# Editing a nanobody against a bacterial SCP2 sterol-binding domain protein

Target sequence: MSTPKDIFETRIANKTANADLQKKINAVFRFDLSGPQGGTWIVDFKPGTAGVRQAPEQAQCTVGLTDTDFLAMLDGQMDPTRAFMSGKIKVTGEMMLAMKLGQLFQ

Starting nanobody, numbered sequentially along the chain: QVQLQESGGGLVQAGGSLRLSCAGSGRTSRITGMAWFRQAPGKEREFVSSIFLDDGDTVYRDSVKGRFTIARDNAANAVYLQMNSLKPEDTAVYYCAASLANFFLFYWGQGTQVTVSS

Predicted complex (target, then binder):
């Protein structure tokens, strides 16, 4: 089974390398995952610095959720919008940037 | 676009009740859920309660379960938050939020102040 670390380092990292997505998103996100497979990942879509790294850096938009909910969303078992409206996802910082994250869950 | 307008806030003594309303206007046909969040001074905005329009499912933050009830007005694009047994820690600006179909798309109201005095 894929772990959050595997997903950030493969699937999400591939998306950050996409120049069209960098232009459309052009922002830095922080994911704070709780649970046994949790951690802090920076997902950077800014041209020139794009990439994924596991680090406790500040970001424009911070997304907090459990490791299991994160995996469920990536597997299509949980709708991210419903998860936010159910209090399963905590978004801080520039909350409007969260609307650009839909491309990560496809 | 969707506009959300909260009302019903005010000053109330501990143990009292208030009923918040959130009315939606504009392109409301695509709203999939409505929720209440709150923000106390110096704190981050936190989830309070939600109702989903497709199945009527409701969700509550643990600290308000049994005291707060969210309900939808079937005749209007509105949701209500009935707040009973209010405590000083419930003091906050209460915000209405609405989700739309497809992706992370949310609209927020301007907020209504709730102040619970001891």
């Amino acid at each position: 089974m894929s772990t959050p670390k595997d997903i950030f380092e493969t699937r999400i990292a591939n998306k950050t390398a996409n120049a069209d997505l960098q232009k459309k998103i052009n922002a830095v996100f922080r994911f704070d995952l709780s649970g046994p497979q949790g951690g802090t990942w920076i997902v950077d879509f800014k041209p020139g610095t794009a990439g994924v790294r596991q680090a406790p850096e500040q970001a424009q938009c911070t997304v907090g959720l459990t490791d299991t909910d994160f995996l469920a969303m990536l597997d299509g078992q949980m709708d991210p919008t419903r998860a936010f409206m159910s209090g399963k996802i905590k978004v801080t910082g520039e909350m409007m940037l969260a609307m650009k994250l839909g491309q990560l869950f496809q | 676009q969707v506009q959300l307008q909260e009302s019903g806030g005010g000053l109330v003594q501990a143990g009292g009740s208030l009923r918040l309303s959130c009315a939606g206007s504009g392109r409301t046909s695509r709203i999939t859920g409505m929720a209440w969040f709150r923000q106390a001074p110096g704190k981050e905005r936190e989830f309070v309660s939600s109702i989903f329009l497709d199945d009527g499912d409701t969700v509550y933050r643990d600290s308000v379960k049994g005291r707060f009830t969210i309900a939808r007005d079937n005749a209007a694009n509105a949701v209500y938050l009935q707040m009973n047994s209010l405590k000083p820690e419930d003091t906050a600006v209460y915000y209405c939020a609405a989700s739309l179909a497809n992706f992370f798309l949310f609209y927020w109201g301007q907020g209504t102040q709730v102040t619970v005095s001891s």

The site on this SCP2 domain-containing protein is mostly helical. Target M85 is surrounded by binder side chains, and target R82 forms salt bridges with three aspartates of CDR2. CDR3 covers target P80, T81, F84 and M99, while framework residues F37, F47 and W108 add packing.

All structures and binding effects here are computed, not measured. Each trial edits the baseline, the best design so far.

## Trial 1: G33A+D57E+F103P

Binder G33 grazes target M85, D57 pairs with target R82, and the F103 backbone hydrogen-bonds to target T81. Provided these edits come together, predicted binding holds steady. A33 packs against M85 and E57 keeps the salt bridge, while P103 has no lasting contact. A gain and a loss may cancel.

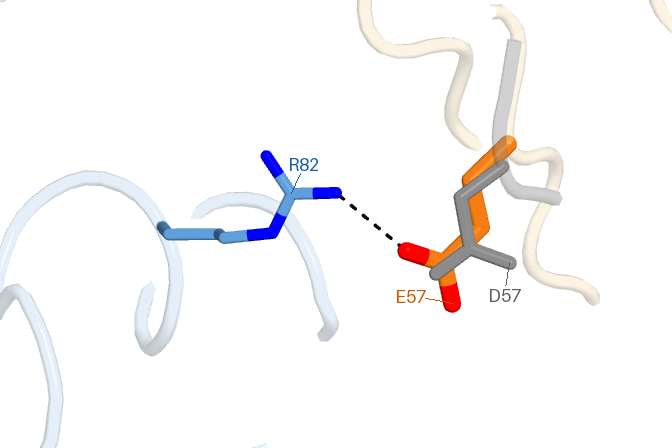
D57E beside target R82, with the old side chain gray, the new one orange and target residues blue. In every panel, a dashed line is a polar contact in that particular model; some don't hold up in repeat predictions, and the text doesn't count them.

## Trial 2: S50H+S99G

Binder S50 hydrogen-bonds to the backbone of target M85, and S99 packs against that residue. My read is probably a large loss in predicted affinity. No reliable pose emerges. Histidine may crowd a space suited to serine, and glycine may loosen CDR3.

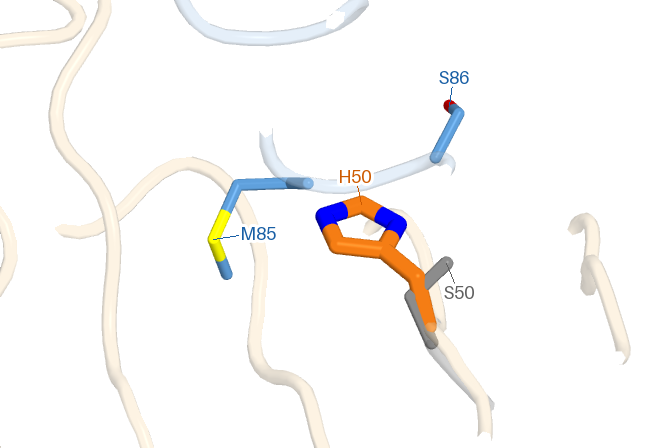
S50H overlaid on the baseline pose, with target M85 and S86.

## Trial 3: F104Y+F106Q

Binder F104 lies against target P80, T81, A98, M99 and L101, and F106 against target T81, F84 and M85. The variant is predicted to bind far more weakly than the baseline, and its placement is uncertain. Both edits bring polar groups to a largely nonpolar surface, where burying them may be costly.

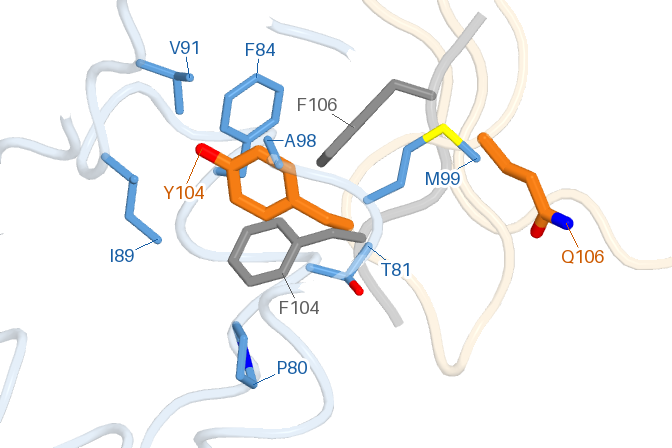
F104Y+F106Q with target P80, T81, F84, I89, V91, A98 and M99.

## Trial 4: F52N+L100T

Binder F52 rests on target R82 and M85, while L100 only brushes target T81. Consider this pair, which sharply worsens predicted binding and leaves no dependable pose. Losing the ring is the likelier cause, since an aromatic face suits both arginine and methionine.

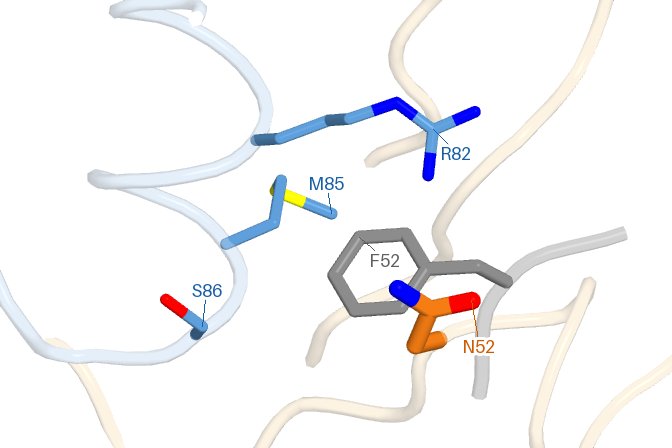
F52N with target R82, M85 and S86.

## Trial 5: G33S+F52M+L105V

Binder G33 and F52 border target M85, and L105 touches target M99. With these edits, the modelled hold loosens greatly and the pose becomes unclear. Methionine is hydrophobic but lacks a flat ring, which may matter at 52, although the other edits could share the blame.

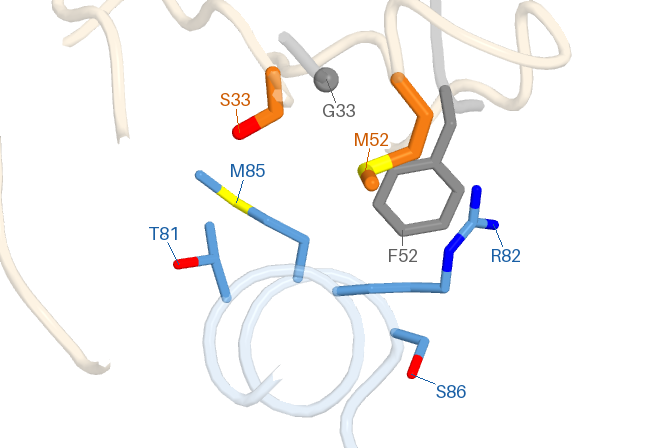
F52M and G33S with target T81, R82, M85 and S86.

## Trial 6: D57E+S99A

Binder D57 pairs with target R82, and S99 meets target M85. My read is probably no real difference in predicted affinity. E57 and A99 keep those contacts, so the serine hydroxyl seems dispensable. Binder F104 gains target F84, and F106 replaces L105 against target M99.

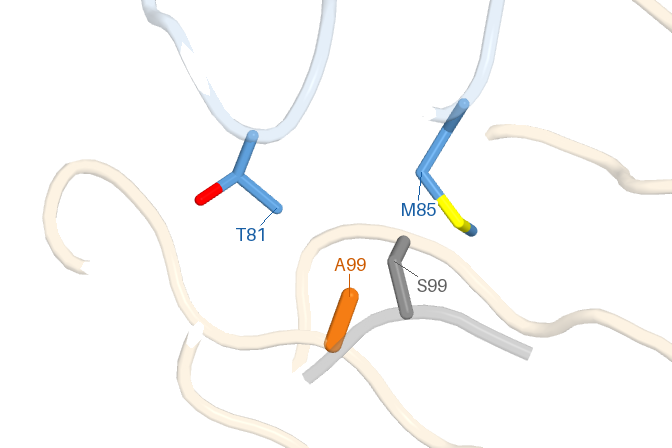
S99A with target T81 and M85.

## Trial 7: F52E+S99T

Binder F52 and S99 both pack against target M85, and F52 also covers target R82. This variant is a much weaker binder in the prediction, with no trustworthy pose. Glutamate could pair with arginine but probably covers methionine poorly, and branched threonine may crowd position 99.

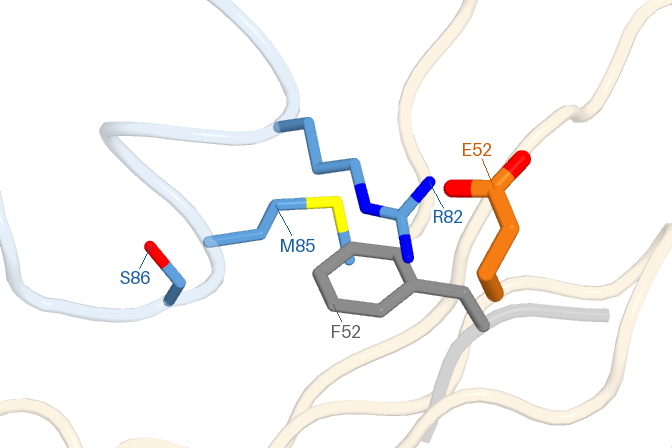
F52E with target R82, M85 and S86.

## Trial 8: S50P+D55N+F104P

Binder S50 bonds to the target M85 backbone, D55 pairs with target R82, and F104 spans target P80 to M99 across the site. Consider this trio, which greatly worsens modelled binding. No pose is convincing. A hydroxyl, a charge and a ring disappear together, and the prolines may also distort the backbone.

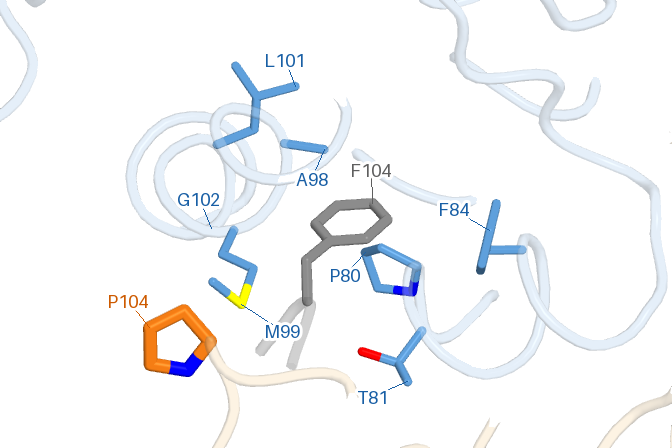
F104P overlaid on the baseline pose, with target P80, T81, F84, A98, M99, L101 and G102.

## Trial 9: D55W+L100R

Binder D55 forms a salt bridge with target R82, and L100 skims target T81. Provided both edits are present, the predicted hold stays about the same. W55 makes no stable contact and R100 remains peripheral. Binder D54 and D57 probably suffice for R82.

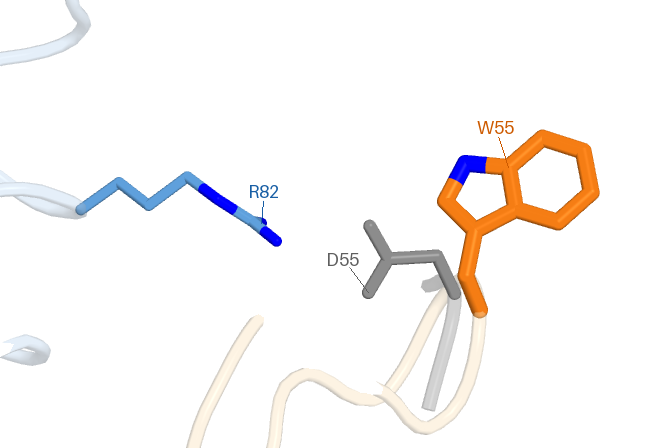
D55W with target R82.

## Trial 10: F103K+F104W

Binder F103 bonds to target T81 through its backbone, and F104 packs on target P80, T81, A98, M99 and L101. My read is probably a gain in predicted affinity, and the pair joins the baseline.

W104 gives up target L101 but reaches target F84, I89, G102 and F105, and hydrogen-bonds to the target A98 backbone. K103 makes no persistent contact, and binder L105 leaves target M99. The larger indole plausibly fills the nonpolar recess while satisfying its own NH, though its effect is not isolated from that of K103.

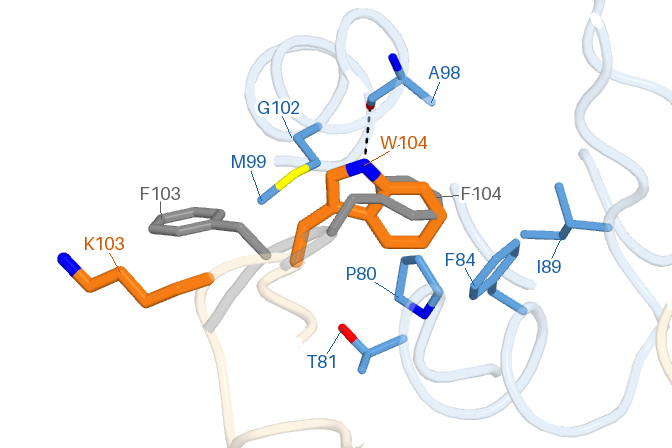
F104W and F103K with target P80, T81, F84, I89, A98, M99 and G102.

## Trial 11: F52W+S99D

Binder F52 covers target R82 and M85, and S99 touches M85. The variant is computed to bind more weakly than the baseline.

W52 keeps the phenylalanine's contacts. D99 packs on target T81 and M85 but sits near the like charge of target D79. Binder W104 loses target T81, F84 and I89, while W108 gains target M96. Charge repulsion may be unsettling CDR3, though the bulkier W52 could contribute.

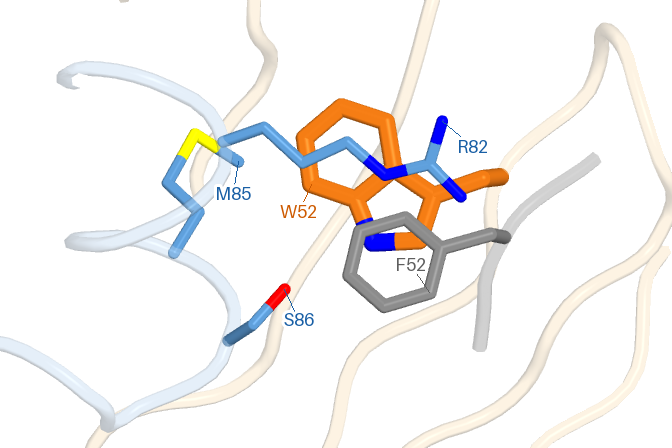
F52W with target R82, M85 and S86.

## Trial 12: W104F+F106I

Binder W104 occupies the recess and bonds to target A98, while F106 lies on target T81, F84 and M85. Consider this pair, which leaves predicted binding about level.

F104 loses the hydrogen bond and some reach, and I106 keeps target F84 and M85. The patch apparently accepts different nonpolar combinations, which cautions against crediting tryptophan alone for the earlier gain. The baseline keeps W104 and F106.

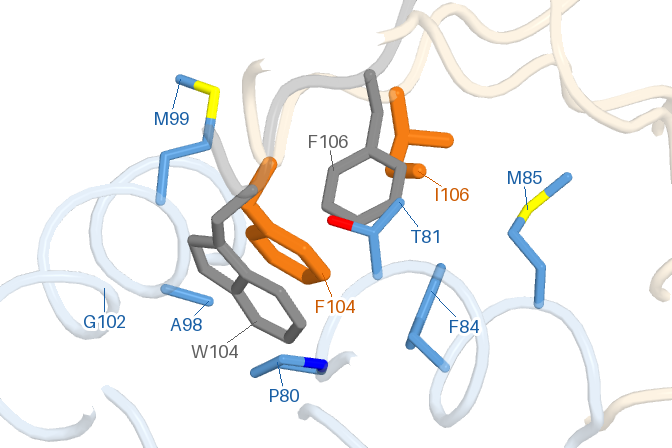
W104F+F106I with target P80, T81, F84, M85, A98, M99 and G102.

## Trial 13: D55Y+L100Q+W104L

Binder D55 pairs with target R82, L100 grazes target T81, and W104 fills the recess. With these edits, the modelled hold loosens.

Y55 loses the salt bridge and Q100 stays marginal. L104 packs only on target P80 and L101, with a backbone bond to target T81. Since 55 and 100 tolerated changes before, the smaller side chain at 104 is the likely cause.

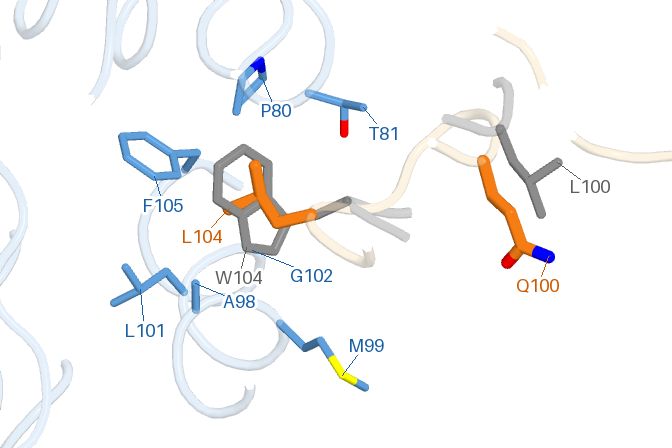
W104L and L100Q with target P80, T81, A98, M99, L101, G102 and F105.

## Trial 14: F52M+L100F+F106Y

Binder F52 and F106 both contact target M85, and L100 lies at the edge of target T81. My read is probably a large drop in predicted affinity. The pose cannot be settled. Position 52 again loses its ring, and tyrosine may bury an unpaired hydroxyl at 106.

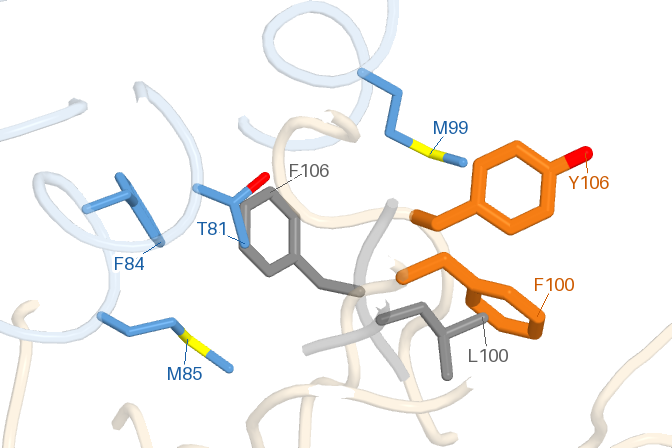
F106Y and L100F with target T81, F84, M85 and M99.

## Trial 15: T32G+G33A+S99A

Binder T32 has no regular target contact, G33 brushes target M85, and S99 packs against it. This variant is a stronger binder in the prediction and becomes the baseline.

Both alanines pack on M85, while G32 remains out of contact. Binder K103 gains a backbone bond to target T81, W104 bonds to the target M99 backbone, and W108 reaches target M96. Small methyl groups may seat the loops better, but each alanine also appeared in a neutral trial, so the credit belongs to the combination.

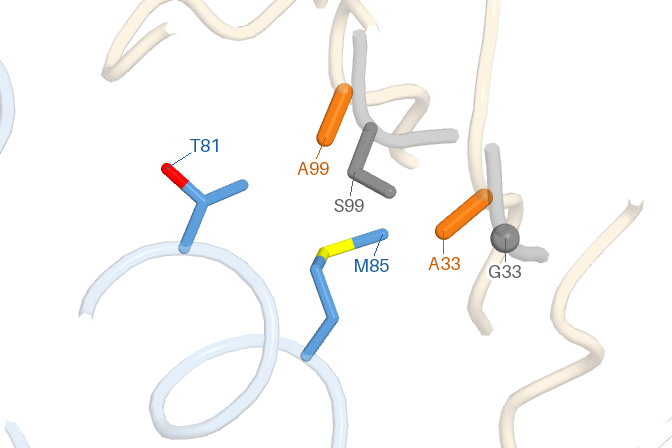
S99A and G33A with target T81 and M85.

## Trial 16: A97P+A98P

Binder A97 and A98, at the base of CDR3, only just reach target M85. Consider this pair, which severely worsens predicted binding and yields no credible pose. Consecutive prolines remove backbone NH groups and probably distort the strand that launches the loop.

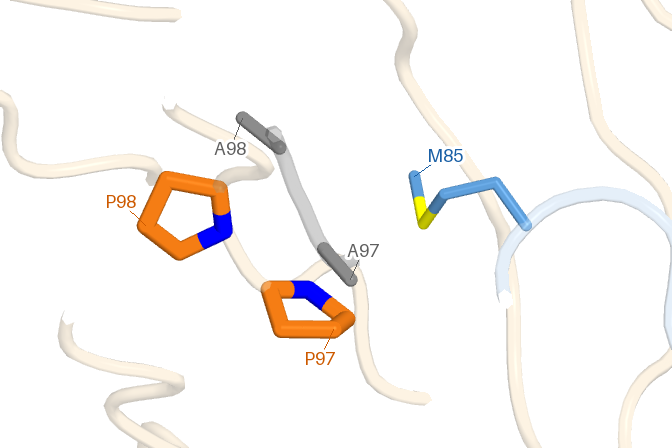
A97P+A98P overlaid on the baseline pose, with target M85.

## Trial 17: L53F+T58K

Binder L53 and T58 lie in CDR2, and neither consistently touches the target. Provided both edits are present, the predicted hold tightens, and they are carried forward. Neither new residue makes a steady contact, and binder A33 loses its packing on target M85. The contacts do not explain the gain.

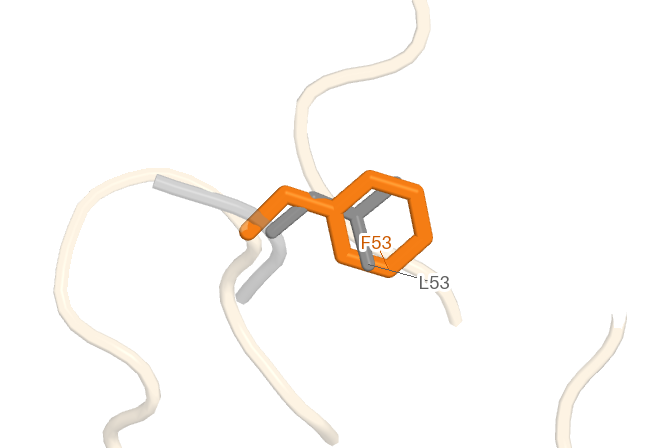
L53F, with no target residue close enough to be drawn.

## The resulting design

The best design overall carries T32G+G33A+L53F+T58K+S99A+F103K+F104W. It is predicted to bind far better than the start, with a confidently modelled interface.

Final sequence: QVQLQESGGGLVQAGGSLRLSCAGSGRTSRIGAMAWFRQAPGKEREFVSSIFFDDGDKVYRDSVKGRFTIARDNAANAVYLQMNSLKPEDTAVYYCAAALANKWLFYWGQGTQVTVSS

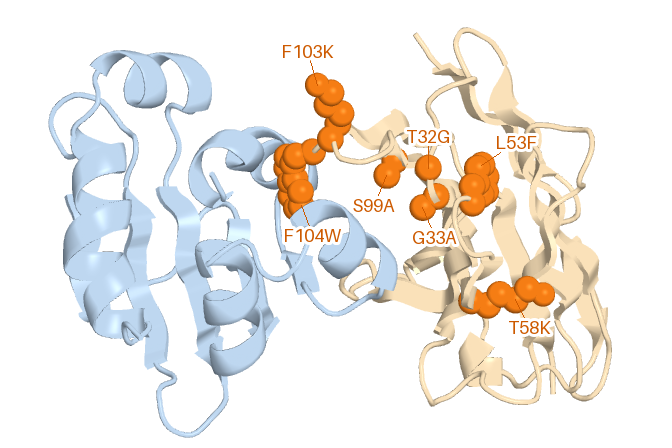
The final complex, with the target pale blue, the binder pale orange and changed side chains as orange spheres.

## What this target wants

The predictions favor close, mostly nonpolar packing around target M85 and F84. That means phenylalanine at binder 52, small alanine or serine at 99, serine at 50 for its bond to the M85 backbone, and phenylalanine or isoleucine at 106. Framework F37, F47 and W108 support this patch but are never varied.

At binder 104 they favor a large aromatic side chain, with tryptophan reaching furthest and bonding to the backbone of target A98 and M99. Target R82 is served by acidic residues at binder 54, 55 and 57, although 55 appears expendable. Binder 100 and 103 tolerate quite different side chains.

They disfavor losing the ring at 52, polar ends at 106, tyrosine or smaller nonaromatic residues at 104, an acid at 99 near target D79, and proline at 50 or the base of CDR3. Every trial combines edits, so these preferences for single positions remain inferences.